Changing a nanobody against a DUF4160 protein, variant by variant

The target was a DUF4160 domain-containing protein from the Telluria group of bacteria, and the sequence used may be one domain of it.

Target sequence: MATLLRLRGYRFYFHSQVTGEPPHLHVDKDRKSAKFWIESATVVRNVGFSALEVREIVRIIVEYRLDFLRIWNDYFEDA

The binder was a 121-residue nanobody.

Starting sequence: EVQLVESGGGLVQPGGSLRLSCAASGSLYGIFSQAWYRQAPGKGRELVAGIVRGWFINYADSVKGRFTISRDNAKNTLYLQMNSLRPEDTAVYYCAFEKVDVRRGYSREYWGQGTLVTVSS

The two are predicted to dock like this:
């Protein structure tokens, strides 16, 4: 995995393997985890995060969206 | 294998400054991120500052505006400039690199031994 950001106890990362999916990331905190599409900032899967936590995660994704997309594209274009 | 050695820690008065260094050696191909963490007595290890892909920088809220992360690629050295130090900045500071291999799909973290920073009057 490749860690993008650690902020407010959340860890944002993506898997280091090529997947063929659109740009996405995973978030964990303690035993909670979720997957989001980066471009739309929408949840794909949520295990344990509350609605408030999901909204906070979405705000962070929106704030860093262009940076996350750049890192994703640069990382997988190196493949 | 990556080896990381921190230096520059010490005792400093509140309001003072220190510059930490993290010298990296070994196989440095594939470094994805470089970061400083700290651990105060009785507390968990927390991110202080990080650089992803050499350009995406972020800081913990508690140090923003006071600390600056930077690196010198020619010397393979990561720096943390710490200004306006406060007693709550007292901790062991650790350097960490994350190395990734896109082709093999794995990552590994490497850690230094830590350097103690004490902020006390």
């Amino acid at each position: 995995m490749a860690t993008l950001l650690r902020l407010r106890g959340y860890r944002f990362y993506f898997h280091s393997q090529v997947t063929g999916e659109p740009p996405h990331l995973h978030v964990d905190k303690d035993r909670k985890s979720a997957k989001f599409w980066i471009e739309s900032a929408t949840v794909v899967r949520n295990v344990g995060f509350s609605a408030l936590e999901v909204r906070e995660i979405v705000r962070i994704i929106v704030e860093y969206r262009l940076d996350f997309l750049r890192i994703w594209n640069d990382y997988f274009e190196d493949a | 294998e990556v080896q990381l050695v921190e230096s520059g820690g010490g005792l400093v008065q509140p309001g003072g400054s220190l510059r930490l260094s993290c010298a990296a050696s070994g196989s440095l191909y594939g470094i994805f991120s470089q970061a400083w963490y700290r651990q105060a007595p009785g507390k968990g290890r927390e991110l202080v500052a990080g650089i992803v892909r050499g350009w995406f920088i972020n800081y913990a809220d508690s140090v923003k505006g006071r600390f600056t992360i930077s690196r010198d690629n020619a010397k393979n050295t990561l720096y943390l400039q710490m200004n306006s130090l406060r007693p709550e900045d007292t901790a062991v500071y650790y350097c960490a690199f994350e190395k990734v291999d896109v082709r093999r799909g794995y990552s590994r973290e490497y850690w230094g031994q830590g350097t103690l920073v004490t902020v006390s009057s």

The site on the target combined a helical face (Y64, D67, F68, R70, I71, D74, Y75, D78), strand residues (A2 to R6, F14) and nearby loop residues, including M1, S16, Q17 and A79. Numbering runs sequentially along each chain and follows no antibody scheme. Every structure and binding effect described here came from computation, not from experiment.

Each variant was built on the baseline, the best design up to that point, and compared with it. Changed residues always belong to the nanobody.

1. E98T/G105D changed two CDR3 residues. E98 had hydrogen-bonded to the backbone of target T3, and the backbone of G105 to target S16. Under these changes, the predicted interface became weaker, and the baseline stood. D105 lay against S16 and bonded to its backbone, but T98 found no steady partner. Elsewhere, nanobody V52 reached target L4 and R53 formed a salt bridge with target D74, while framework Y37 lost its hydrogen bond to target R6. Threonine was probably too short to replace glutamate, although neither change was tested alone.

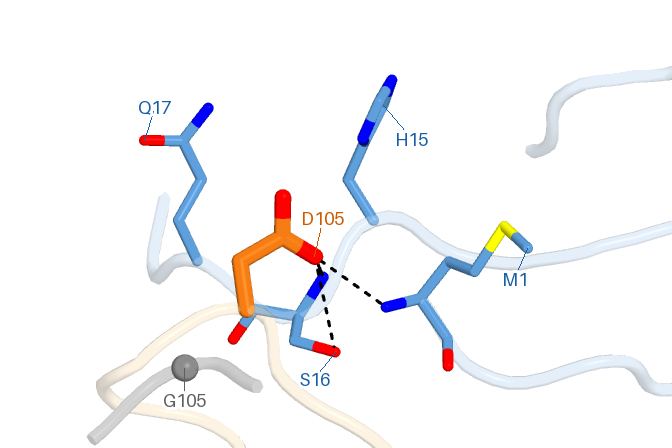
G105D near target M1, H15, S16 and Q17, with the old side chain in gray, the new one in orange and target residues in blue. Here and below, any dashes link polar atoms that lie close in one sampled model; the discussion ignores those that don't recur across predictions.

2. V52N changed a CDR2 valine that had rested against I71 on the target's helix. It hurt predicted binding badly and was dropped. The variant could not be placed on the target with confidence, so there were no new contacts to read. Asparagine is close to valine in size but polar, and burying its amide beside an isoleucine probably cost interactions with water that nothing repaid.

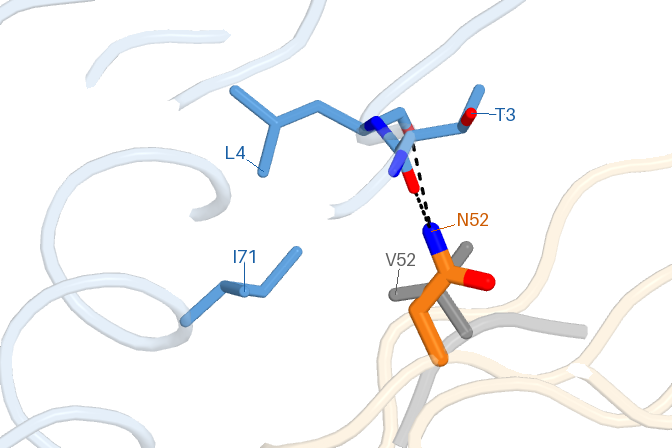
V52N with target T3, L4 and I71.

3. Y106E changed a CDR3 tyrosine whose backbone had hydrogen-bonded to target S16. The predicted effect on binding was an improvement, and this variant became the baseline. E106 only grazed S16, but nanobody V52 gained contact with target L4, and V100 with target A2. The glutamate's own contacts did not explain the gain. Replacing a bulky ring with a flexible, water-loving side chain may have let the loop settle better.

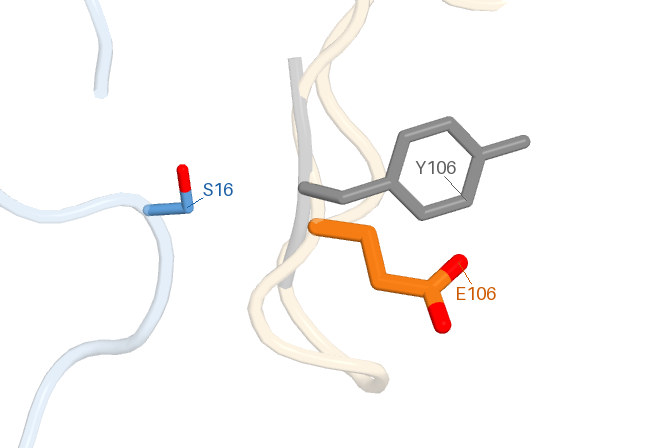
Y106E beside target S16.

4. R53P changed a CDR2 arginine that lay against target Y75 in the baseline. With proline there, the interface was predicted to be much weaker, and the change was discarded. No reliable binding arrangement emerged. Proline removed a long, positive side chain near the acidic end of the target's helix, and its ring restricts the backbone, so either lost contact or a distorted loop could have been responsible.

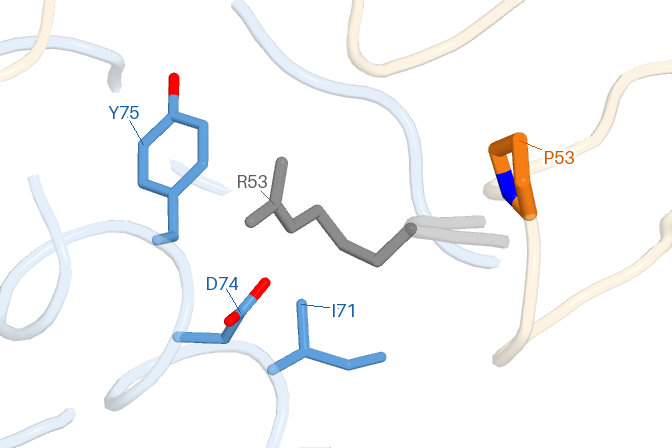
R53P with target I71, D74 and Y75.

5. E98L/V102I altered two CDR3 positions. E98 had bonded to the backbone of target T3, and V102 had leaned on target Y75 and F76. The pair did great harm to predicted binding and was not kept. I102 spread across target V18, Y75, F76 and A79, and nanobody N58 gained a bond to the backbone of target L4. However, L98 only brushed target M1 and A2, the Y37 bond to target R6 disappeared, and V100 left target A2. Leucine's side chain cannot hydrogen-bond, which may have outweighed the wider packing, but the two effects were not separated.

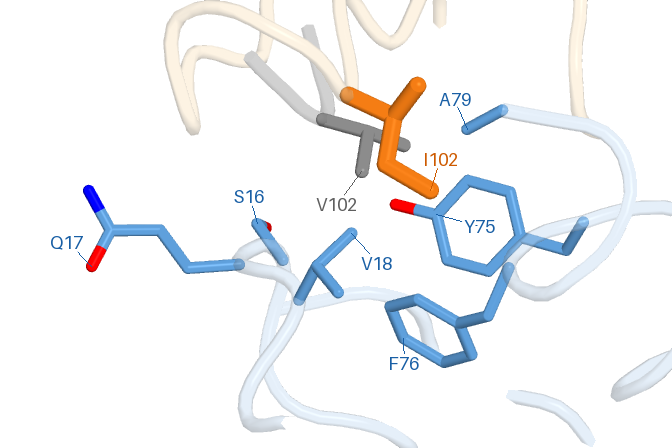
V102I among target S16, Q17, V18, Y75, F76 and A79.

6. R108K changed a CDR3 arginine that had no steady contact with the target. Judged against the baseline, its predicted effect was about neutral, so arginine stayed. K108 made no lasting contact either. Exchanging one long, positive side chain for another away from the interface probably left the target facing much the same surface.

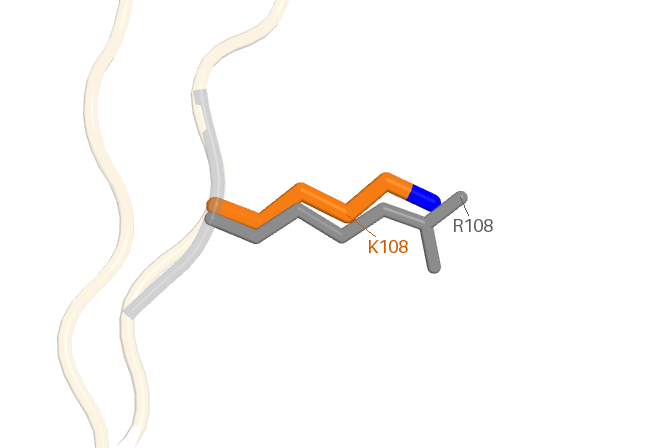
R108K, with no target residue near enough to be drawn.

7. F56I/S107H combined changes in CDR2 and CDR3. F56 had nestled among target Y64, D67, F68 and I71, while S107 had touched target M1 and bonded to its backbone. Under this pair, the modelled interface became far weaker, and the baseline was retained. The variant's position on the target was uncertain. Isoleucine lacks the reach and flat face of a phenyl ring, and histidine may have crowded M1. Either could have caused the loss.

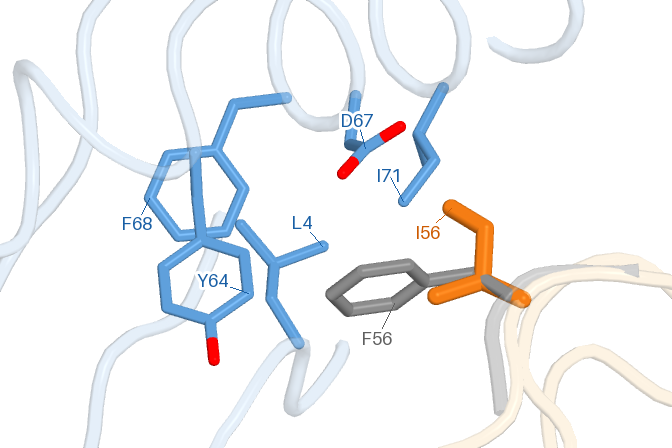
F56I overlaid on the baseline's pose, with target L4, Y64, D67, F68 and I71.

8. F32L changed a CDR1 phenylalanine that had bridged target A2 and L4 on the strand and I71 and Y75 on the helix. It sharply reduced predicted binding and was set aside. No dependable model of the complex resulted. Because leucine is also hydrophobic, the result suggested that this spot needed the size and shape of the ring to fill the space between strand and helix.

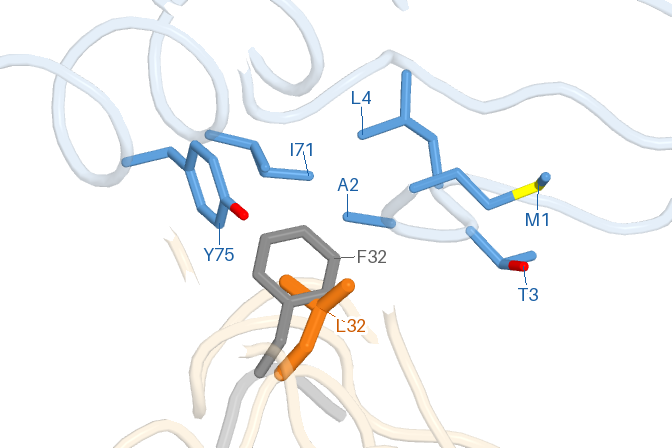
F32L with target A2, L4, I71 and Y75.

9. R53V/V100N replaced two residues that had both touched target Y75. V100, in CDR3, had also contacted target A2 and S16 and bonded to Y75 through its backbone. The computed effect on binding was a large reduction, and neither change was carried forward. The variant found no convincing fit. Like proline before it, valine lacked arginine's length and charge, while asparagine gave up the branched shape at position 100. Their shares of the loss were unknown.

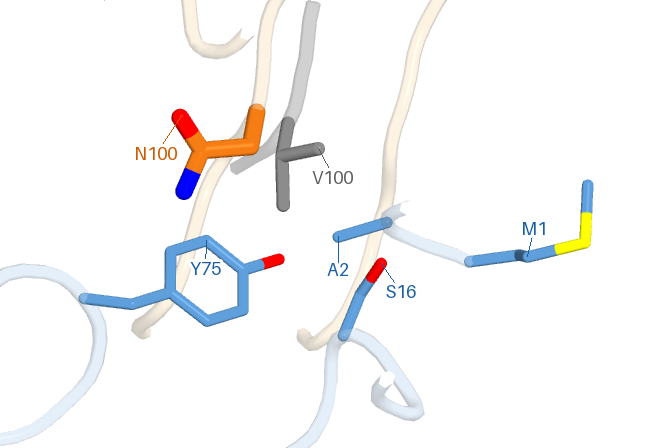
V100N with target M1, A2, S16 and Y75.

10. F32Y/V52A changed two residues that had shared target L4 and I71, with F32 also reaching target A2 and Y75. Under these changes, the interface was predicted to weaken greatly, so the baseline held. The complex could not be modelled with confidence. Tyrosine may have pushed a hydroxyl into a snug nonpolar space, and alanine may have left a gap beside I71, but the pairing prevented blaming either one.

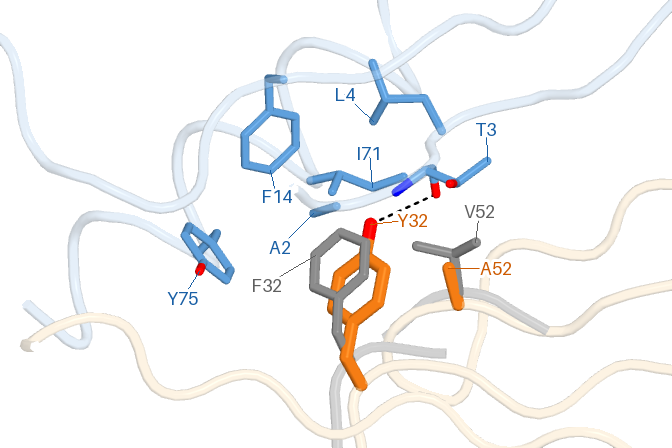
F32Y/V52A with target A2, T3, L4, F14, I71 and Y75.

11. G54S changed a CDR2 glycine with no steady target contact. It hurt predicted binding and was rejected. S54 also stayed clear of the target, so contacts offered no explanation. Glycine can adopt backbone angles that other residues find costly, and it may have helped the loop position its neighbours R53, W55 and F56.

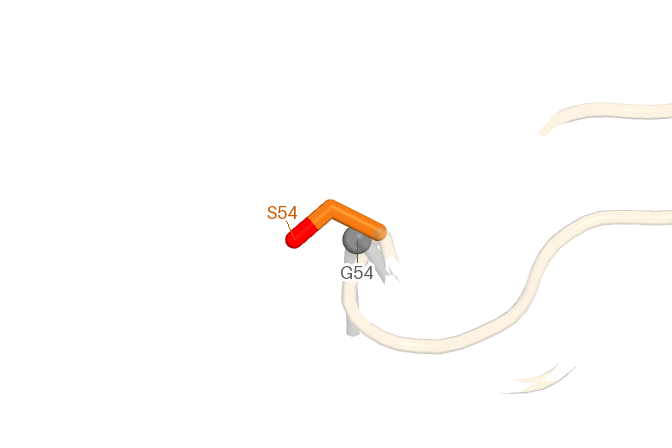
G54S, with no target residue close enough to show.

12. V52Y changed the CDR2 valine that sat against target L4 and I71. Relative to the baseline, predicted binding fell steeply, and valine was kept. No trustworthy placement was found. The large ring probably did not fit between strand and helix. Together with the asparagine and alanine variants, this pointed to a tight space suited to a nonpolar side chain of about valine's size.

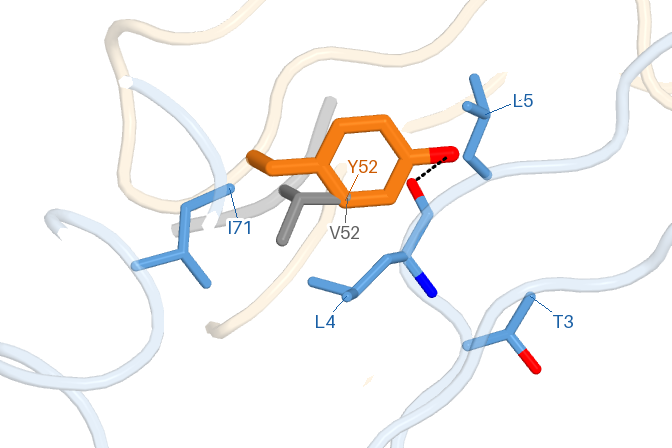
V52Y with target T3, L4, L5 and I71.

13. V100T/V102D changed two CDR3 valines. V100 had contacted target A2, S16 and Y75, with a backbone bond to Y75, and V102 had rested on target Y75 and F76. Under this pair, the predicted interface became stronger, and it joined Y106E in the new baseline. T100 kept the same three neighbours and hydrogen-bonded to Y75, while D102 only skimmed target S16, Q17, Y75 and A79. Nanobody E98 added packing and another hydrogen bond with target T3. F32 gained target F14, though both F32 and V52 lost target L4. Threonine keeps valine's branched shape while adding a hydroxyl, and aspartate may have suited an exposed edge, but the credit belonged to the pair.

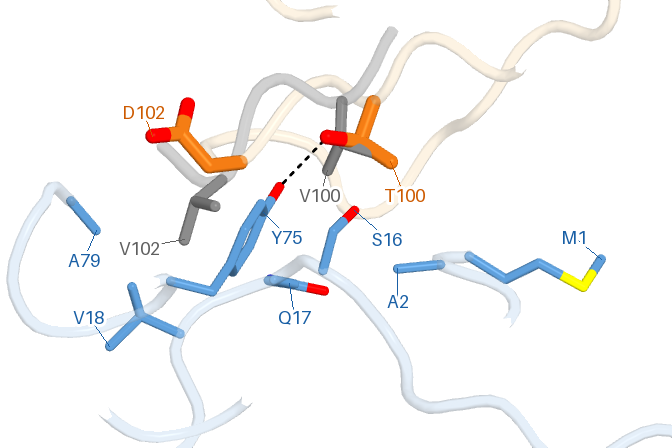
V100T/V102D with target A2, S16, Q17, Y75 and A79.

14. F56L/E106D changed one residue each in CDR2 and CDR3. F56 had contacted target L5, Y64, D67, F68 and I71, whereas E106 had only grazed target M1 and S16. The pair was very damaging to predicted binding and was dropped. L56 held on to Y64, D67 and I71 but lost L5 and F68, and D106 just brushed M1. Nanobody R53 shifted onto target I71, giving up target Y75 and its salt bridge with target D78. An underfilled pocket at position 56 was a plausible cause, consistent with the F56I variant, though E106D could have contributed.

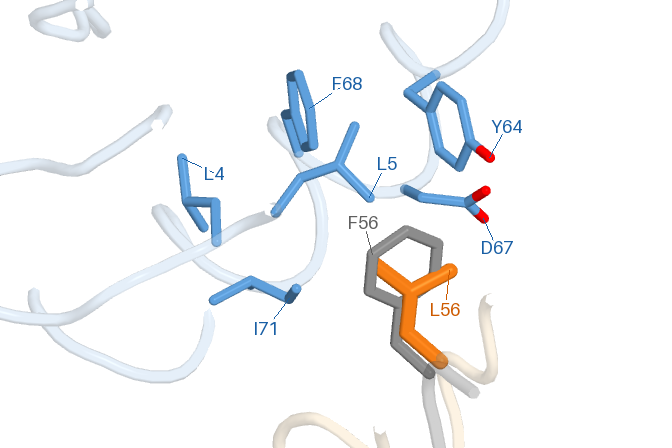
F56L with target L5, Y64, D67, F68 and I71.

15. E98A changed the CDR3 glutamate that now lay against target A2 and T3 and hydrogen-bonded to T3, including its backbone. The predicted effect was a severe drop in binding, and the baseline remained. The variant had no well-defined position on the target. Alanine can neither reach the strand nor bond to it through its side chain. This single change supported what the threonine and leucine variants had suggested: the position probably needed both length and a polar tip.

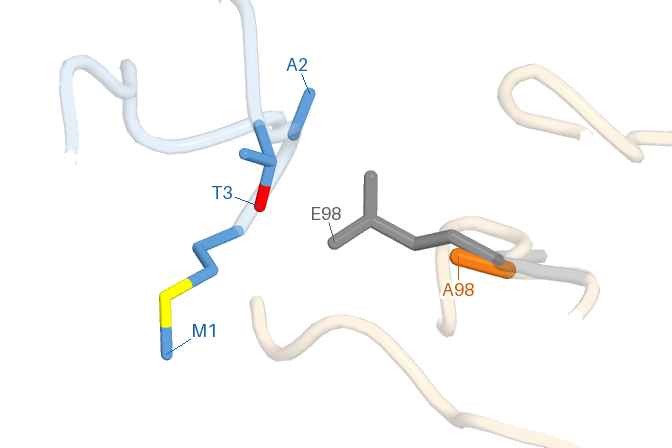
E98A overlaid on the baseline's pose, with target M1, A2 and T3.

16. N58L/D101L introduced leucines into CDR2 and CDR3. N58 had rested against target L5, and D101 had made only glancing contact with target S16 and Y75. Under these changes, the computed interface became much weaker, and both were discarded. No credible arrangement of the complex emerged. Leucine beside L5 might seem a natural match, but the two polar residues may have supported their loops or faced water. The contacts did not settle the cause.

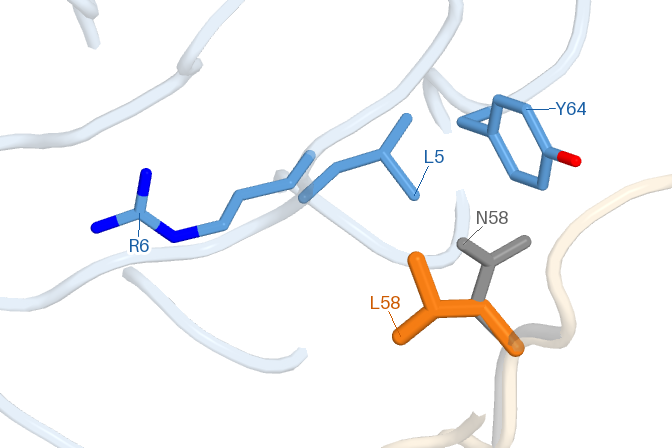
N58L overlaid on the baseline's pose, with target L5, R6 and Y64.

The best design overall was variant 13, carrying V100T/V102D/Y106E. It was predicted to bind far better than the starting nanobody, and its interface was modelled with confidence.

Final sequence: EVQLVESGGGLVQPGGSLRLSCAASGSLYGIFSQAWYRQAPGKGRELVAGIVRGWFINYADSVKGRFTISRDNAKNTLYLQMNSLRPEDTAVYYCAFEKTDDRRGESREYWGQGTLVTVSS

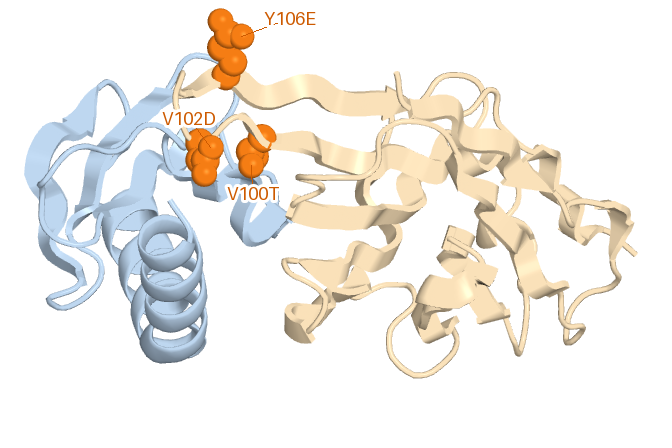
The whole final complex, with the target in pale blue, the nanobody in pale orange and the side chains that differ from the start as orange spheres.

Against this target, the predictions favored a closely fitted hydrophobic core. Nanobody F32 covered target A2, F14, I71 and Y75, and F56 covered target L5, Y64, D67, F68 and I71, with a compact V52 also meeting I71. Both aromatic positions did best as phenylalanine, although position 56 was only changed alongside other residues. W55 lay across target D67, R70 and I71 but was never varied.

Around that core, the predictions favored specific polar partners: a glutamate at nanobody position 98 for target T3, and an arginine at 53 for target Y75 and D78. In the final model, N58 touched target L5, S107 bonded to the backbone of target M1, and Y37, L47 and E109 met target R6, the last through a salt bridge. The gains came in CDR3, from glutamate at 106 and from threonine at 100 paired with aspartate at 102, with both acidic residues at the fringe of the interface.

The computed results argued against shrinking the core rings, putting polar or bulky residues at 52, removing the long charged side chains at 53 and 98, or replacing G54. Adding hydrophobic residues around the rim brought no predicted benefit in the combinations tried.